Mutating a minibinder against Carboxylicivirga CheW

The surface this minibinder covers on CheW, a purine-binding chemotaxis protein from Carboxylicivirga, consists largely of strands, bordered by helical segments and loops. It mixes aliphatic side chains with polar and charged ones.

Target sequence: MMKEQMTSIISFLINNEVFAFDTLKVRSILEFDKVTLVPNTKEYLLGVINLHGNIIPIADLRVMMGVEDVVNNVDTAIIVVSDDDKTDSLIGLVVDGVKEVFDLDESEIRESVMNGNTGLVHAFSGCIHQNDEFVHIIDLKEVVQEIEK

Starting binder, 69 residues: RDPRIEELLRELPPDQQRRIRALLDATERLKETPLGKDPEGIAAYNEANPKLSDDDQAKLLAIYEAARQ

A model of the two together, with the target as the first chain:
């Protein structure tokens, strides 16, 4: 019997390309210019924030994807995610902007067409074609593992 | 909303049902308008999501799985 799983995804922009991951992994969507970072030492780790009493590390996903000279503006956002079911295992990921939420039929997911460039080249579980653009599905576990190295 | 999911939601304890429904309603709102044009929708989502306990989250996932079978 064919199984079709519908899930909601959130899409966002990095360097004018569209990426997405499972909305069920998303705990908050923050404006970058409205948070205060406490500096950290790693290049892609920008610091931490206090979100409702939780100290959450913030990583720049754009830098991790190999984008040079990232620019922050009013659209720059932080997507706070959990890669498992634990509510106290949160990471904030900086992106160029959030785009939309839509339902995904998993049978429409195709093999990723993103070629390798940085350490995140194998962090994609697939892609879909939506509104005449490719949306690259991020494997959040791979991103978190890269951050924790 | 999928009628099967709605049926399964009605079986939950009232407080748990209320929290999960709030998140589902907030998520459905986010599908209606591009995120950059709906800051109130984002705020509602940000408010609803942290109220779910680990058990609430697990139950939500189980309901989605059951509705697909």
């Amino acid at each position: 019997m064919m199984k079709e799983q519908m899930t909601s995804i959130i899409s966002f922009l990095i360097n004018n390309e569209v990426f997405a991951f499972d909305t069920l992994k998303v705990r908050s969507i923050l404006e970058f210019d409205k948070v205060t970072l406490v500096p950290n030492t790693k290049e892609y780790l920008l610091g931490v924030i206090n979100l409702h009493g939780n100290i959450i590390p913030i990583a720049d996903l754009r830098v991790m994807m190999g984008v040079e000279d990232v620019v922050n503006n009013v659209d720059t956002a932080i997507i706070v995610v959990s890669d498992d079911d634990k509510t106290d295992s949160l990471i904030g990921l900086v992106v160029d902007g959030v785009k939309e939420v839509f339902d995904l039929d998993e049978s429409e997911i195709r093999e990723s067409v993103m070629n390798g460039n940085t350490g995140l080249v194998h962090a994609f579980s697939g892609c879909i074609h939506q509104n005449d653009e490719f949306v690259h599905i991020i494997d959040l576990k791979e991103v978190v593992q890269e951050i924790e190295k | 909303r999928d009628p099967r999911i709605e049926e399964l939601l009605r079986e939950l304890p009232p407080d748990q049902q209320r929290r999960i429904r709030a998140l589902l309603d907030a998520t459905e709102r986010l599908k209606e308008t591009p995120l950059g044009k709906d800051p109130e929708g984002i705020a509602a989502y940000n408010e609803a999501n942290p109220k779910l306990s680990d058990d609430d989250q697990a139950k939500l996932l189980a309901i989605y799985e059951a509705a697909r079978q």

All structures and effects described here were computed, and none was measured. Each variant was built on the best design so far, the incumbent, and compared with it.

1. Carrying N49F+L60V, the binder was predicted to bind worse than the starting design. Its Asn49, in helix 3, had hydrogen-bonded to target Arg27 and the Val26 backbone, while Leu60 only grazed target Leu24. A phenyl ring cannot make those bonds, but no reliable pose emerged to show the cause.

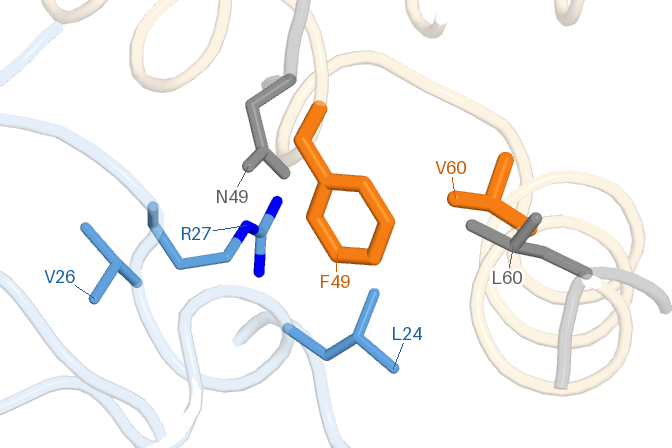
N49F+L60V overlaid on the earlier pose, with old side chains gray, new ones orange, and target Leu24, Val26 and Arg27 blue. In every panel, a dashed line is a polar contact in that particular model; the description keeps to bonds found in a majority of the models.

2. The N49Q+Q57V+L61Y variant engaged the target more strongly in the model and became the incumbent. Binder Gln49 kept the bond to target Arg27 and reached the backbone of Leu24 instead of Val26. In helix 4, Tyr61 preserved the packing on target Leu24 and added a hydrogen bond to Asp22, while binder Val57 made no stable contact. Either new bond may have helped.

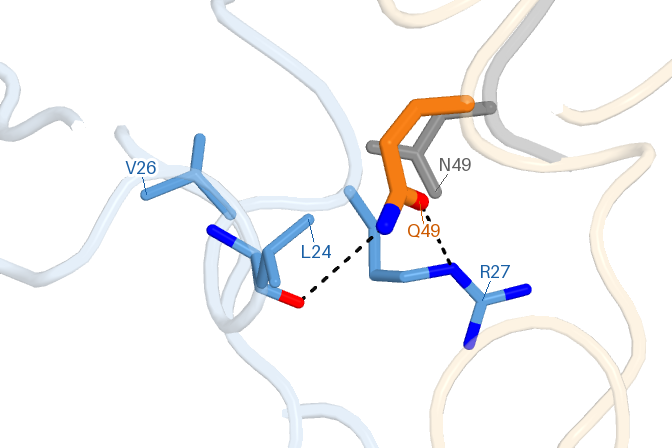
N49Q beside target Leu24, Val26 and Arg27.

3. With L35G+Y61N, predicted affinity fell sharply, and the binder could not be placed reliably. Its loop residue Leu35 had rested against target Ile10 and the strand from Val98 to Val101, pairing backbones with Lys99. Glycine removes that nonpolar bulk and loosens a loop, and Asn61 offers target Leu24 less surface, so both mutations were suspects.

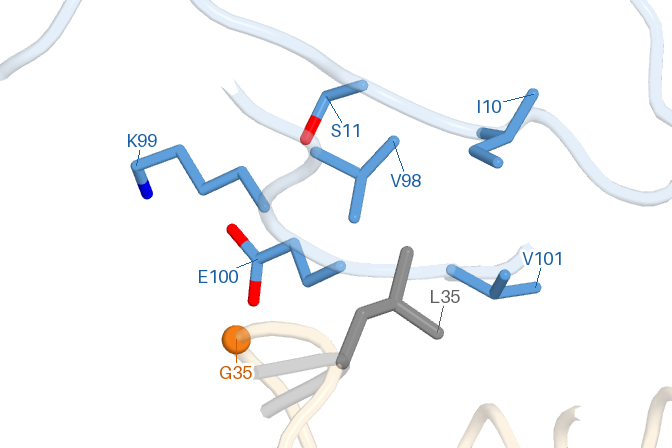
L35G overlaid on the earlier pose, near target Ile10 and Val98 to Val101.

4. Carrying Q49N+D55E, the binder was expected to bind far worse, and its docking became uncertain. Binder Asp55 had no lasting contact, which points toward position 49. The shorter amide may have missed target Leu24 and Arg27, although asparagine had reached Arg27 in the starting design.

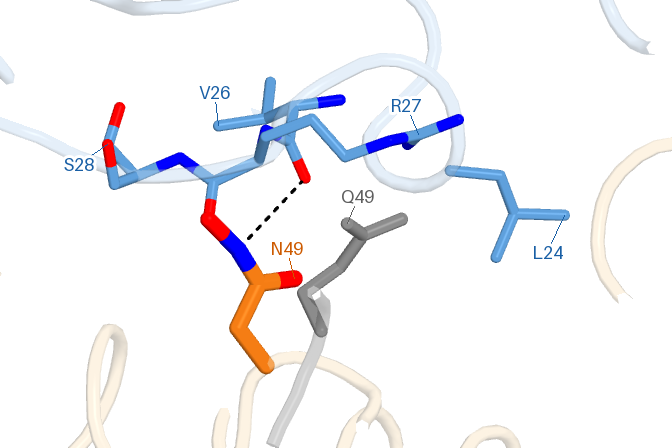
Q49N with target Leu24, Val26, Arg27 and Ser28.

5. The T27F+P34Y+L35V variant engaged the target far less strongly in the prediction, with no dependable pose. Binder Thr27 had only brushed target Ser8 and Val101, as Pro34 had target Lys99. Aromatic rings might crowd those margins, and the shorter, branched Val35 might not reach across the strand as leucine did.

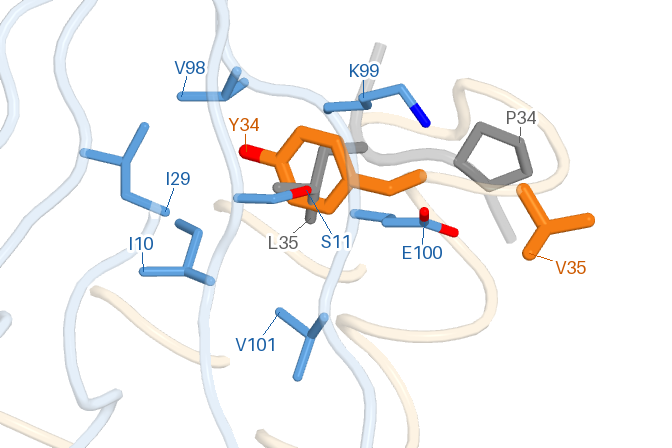
L35V+P34Y overlaid on the earlier pose, near target Ile10, Ile29 and Val98 to Val101.

6. With P50A+D54Y+Y61R, computed affinity rose, and all three were carried forward. Binder Asp54, in helix 4, had sat near the like charge of target Asp88; tyrosine instead lay against target Asp84, Thr87 and Asp88 and bonded to the Asp84 backbone. Arg61 formed salt bridges with target Asp22 and Asp84, while Ala50 lightly touched target His52. A better charge match to this acidic patch is a plausible reason.

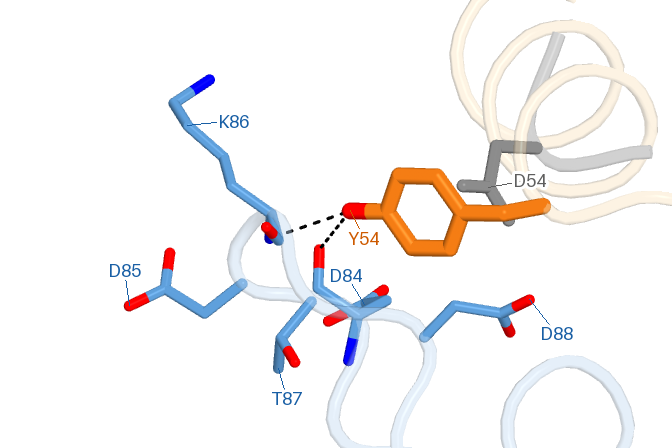
D54Y against target residues Asp84 to Asp88.

7. Carrying Q49V+R61K, the binder was predicted to bind about like the incumbent, which stayed. Val49 gave up the hydrogen bonds of glutamine but still leaned on target Arg27. Lys61 traded bridges to target Asp22 and Asp84 for one to Asp85 and approached the positive Lys25. Side-chain hydrogen bonds at binder position 49 were apparently dispensable here.

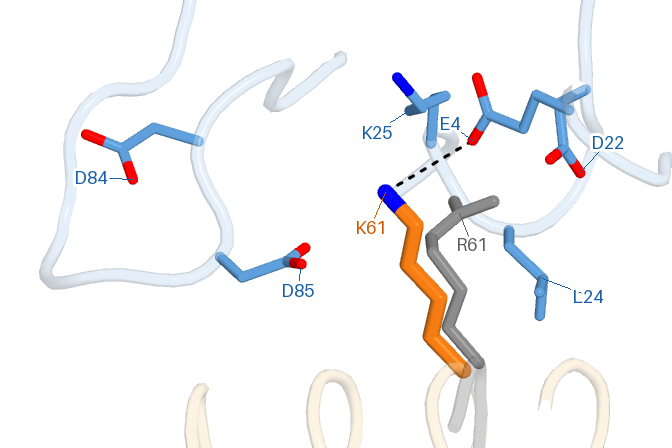
R61K among target Asp22, Leu24, Lys25, Asp84 and Asp85.

8. The T27S+I42V+R68E variant was modelled as engaging the target less strongly. Binder Arg68, late in helix 4, had contacted target Gln5 and formed a salt bridge with Glu106; glutamate put like charges together, a likely penalty. Val42 still touched target Ile29, and binder Ser27 lost only marginal contacts.

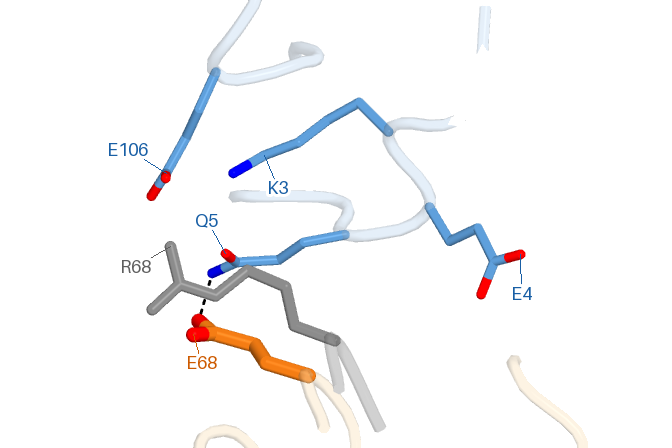
R68E near target Gln5 and Glu106.

9. With K31Q+L35F, predicted affinity fell. Binder Lys31, in helix 2, had a salt bridge to target Asp103 and a hydrogen bond to Ser8, which glutamine replaced with a hydrogen bond to Asp103. Phe35 reached target Ile29 but lost Glu100, Val101 and the backbone bond to Lys99. Either change could have been responsible.

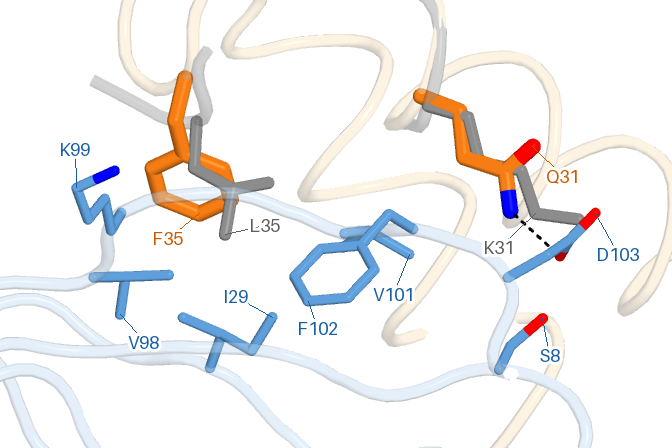
K31Q+L35F with target Ser8, Ile29, Lys99, Val101 and Asp103.

10. Carrying N46H+A67Q+R68D, the binder was computed to bind far worse and had no trustworthy placement. Its Asn46, in helix 3, had bonded to target Ser28 and the Ile29 backbone, a geometry that a histidine ring may not reproduce. Asp68 also reversed the charge facing target Glu106, whereas binder Ala67 had no regular contact to lose.

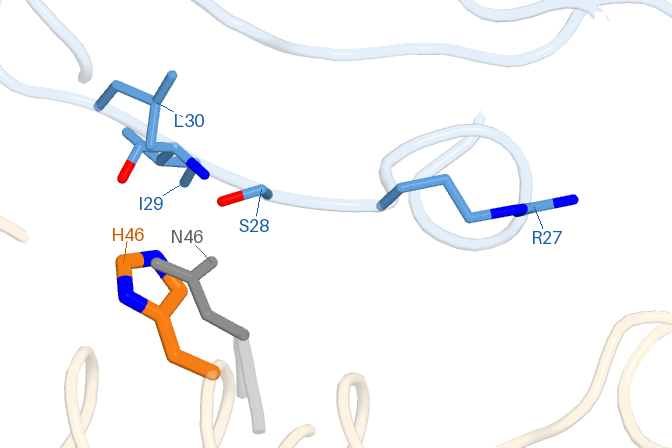
N46H along target residues Arg27 to Leu30.

11. The L35F+E65W variant engaged the target about as strongly as the incumbent in the model and was not kept. Phe35 again shifted toward target Ile29, and Trp65 merely skimmed target Gln5. This suggests that K31Q was the costlier mutation in variant 9, unless tryptophan compensated here.

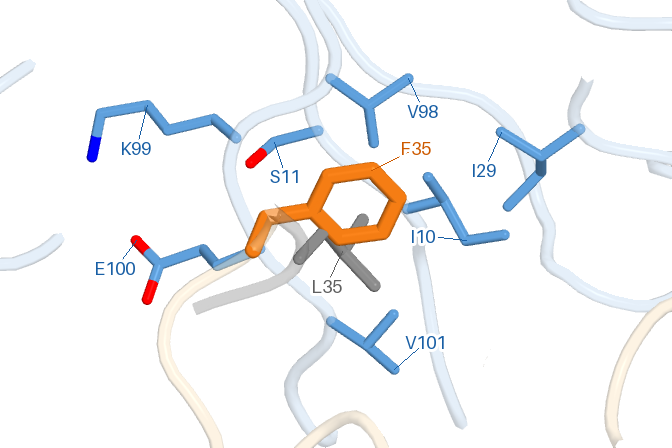
L35F beside target Ile10, Ile29 and Val98 to Val101.

12. With Y45L+N46S+Y54E, expected affinity dropped steeply, leaving no clear binding mode. Binder Tyr45, in helix 3, had covered target Ile10 and Val26 and bonded to the backbones of Thr23 and Val26. Shrinking it together with binder Asn46 probably undermined that helix's hold, while Glu54 replaced a ring that had lain on the acidic loop.

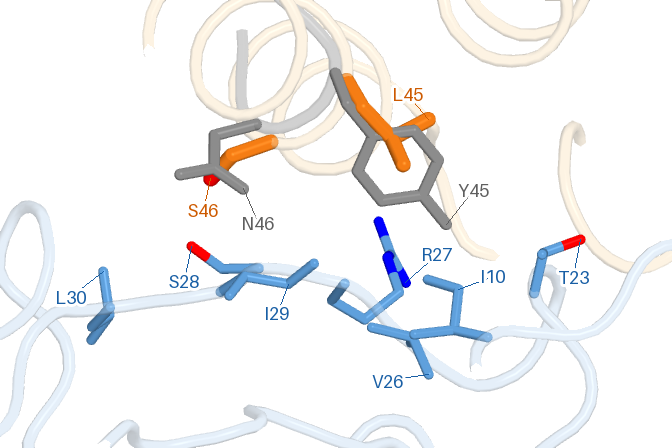
Y45L+N46S overlaid on the earlier pose, near target Ile10, Thr23, Val26, Ser28 and Ile29.

13. Carrying L30Y+V57A+Y64F, the binder was predicted to bind far worse, again without a credible pose. Leu30, in helix 2, had sat against target Val101, where tyrosine may be too bulky. The other mutations look milder: binder Val57 was peripheral, and Phe64 retained the ring that had met target Gln5 and Leu24. None was tested alone.

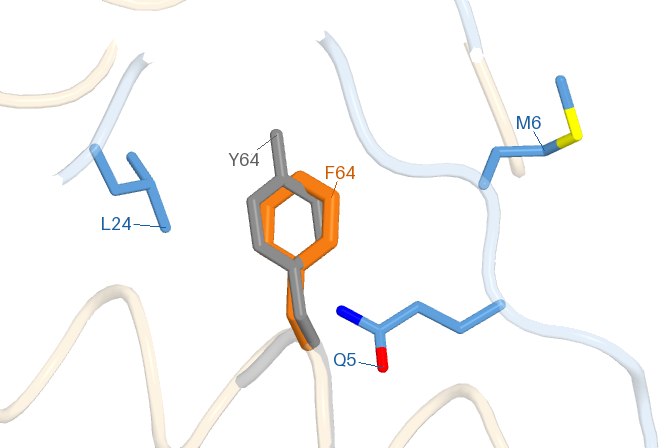
Y64F overlaid on the earlier pose, near target Gln5, Met6 and Leu24.

14. The L30Y+Y45Q+Y54L variant engaged the target far more weakly in the calculation and could not be docked with confidence. It shared Tyr30 with the previous variant, but also removed the binder's rings facing target Val26 and the acidic loop, so the blame could not be assigned.

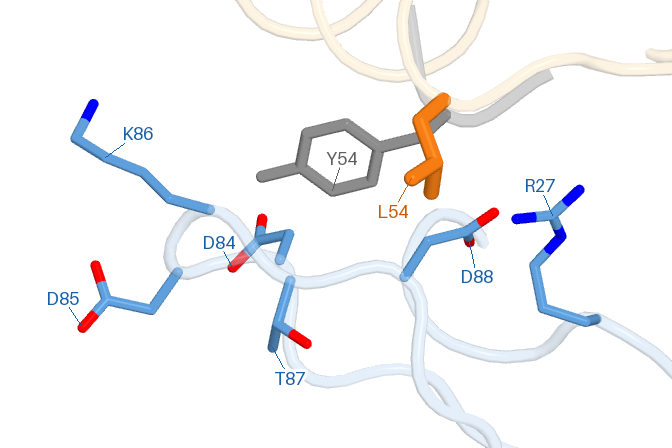
Y54L overlaid on the earlier pose, near target Arg27 and Asp84 to Asp88.

15. With Q49S+Y64H, modelled affinity rose, giving a new incumbent. Ser49 focused its hydrogen bonds on the backbone and side chain of target Arg27, and His64 kept contact with target Leu24 while releasing Gln5. A small residue may seat helix 3 more comfortably. Binder Arg61 lost its contacts with target Asp22 and Leu24, however, so the contacts explain the gain only partly.

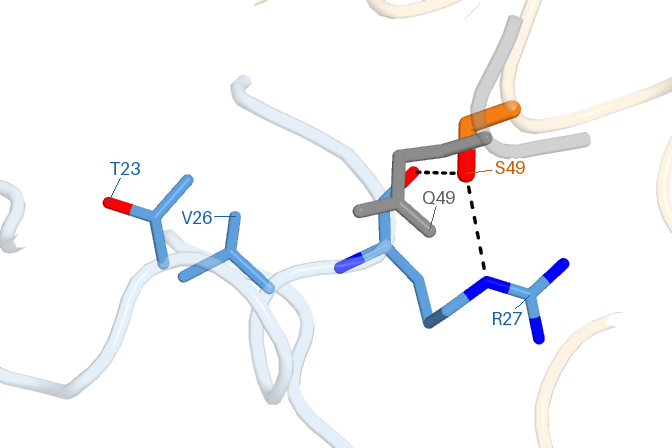
Q49S beside target Thr23, Val26 and Arg27.

16. Carrying S49N+A50P, the binder was expected to bind far worse, and no convincing complex emerged. Both mutations restored starting residues, replacing the serine bonded to target Arg27 and the alanine near target His52. Proline can distort a helix, and Asn49 had also featured in the large loss of variant 4, so either may have suited this background poorly.

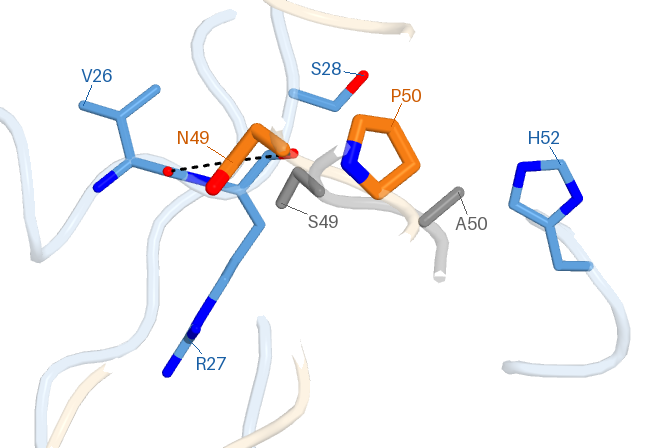
S49N+A50P with target Val26, Arg27, Ser28 and His52.

17. The Y45F+Y54D variant was predicted to engage the target more strongly and was kept. Phe45 exchanged a hydrogen bond to the target Val26 backbone for packing on that residue. Asp54 formed a salt bridge with target Arg27, touched Lys86 and hydrogen-bonded to Thr87. The aspartate replaced in variant 6 had lacked that bridge, so its value probably depended on the surrounding residues.

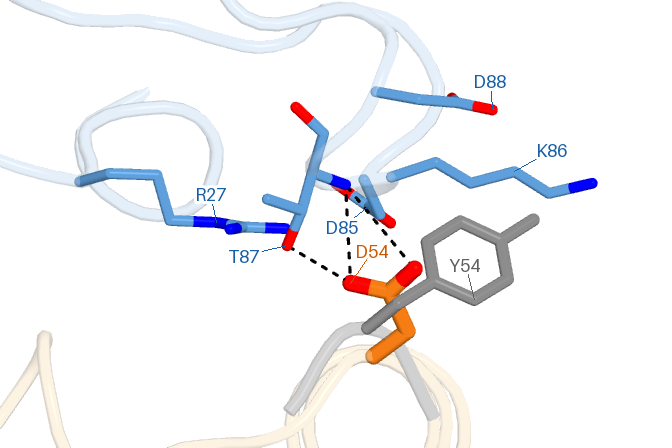
Y54D with target Arg27, Lys86, Thr87 and Asp88.

Variant 17 was the best overall, with far better predicted binding than the start and a confidently modelled interface. Its net mutations were Y45F+N49S+P50A+Q57V+L61R+Y64H.

Final binder: RDPRIEELLRELPPDQQRRIRALLDATERLKETPLGKDPEGIAAFNEASAKLSDDDVAKLRAIHEAARQ

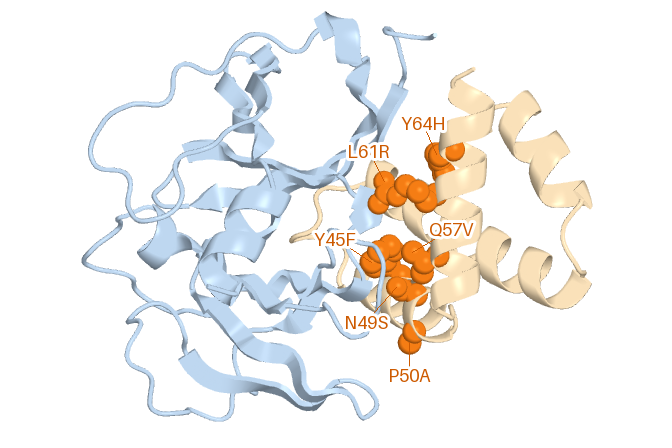
The final complex, with the target pale blue, the binder pale orange and side chains that differ from the start as orange spheres.

The predictions favor a binder that covers CheW's nonpolar spots: Leu30 on target Val101, Leu35 across target Ile10 and Val98 to Val101, Ile42 on target Ile29, an aromatic residue at 45 on target Val26, and Leu60 and His64 on target Leu24. They favor polar partners around these, with Asn46 bonding to target Ser28 and the Ile29 backbone, and a small Ser49, followed by alanine, at the target Arg27 backbone. The preferred charge pairs were Lys31 with target Asp103, Arg61 with target Asp22 and Asp85, and Asp54 with target Arg27 when it could reach.

On the binder, they disfavor glycine or valine at 35, tyrosine at 30, nonaromatic residues at 45, replacement of Lys31 or Asn46, phenylalanine or a return to asparagine at 49, and acids at 68. Each of these came with other mutations, so all remain inferences from combinations.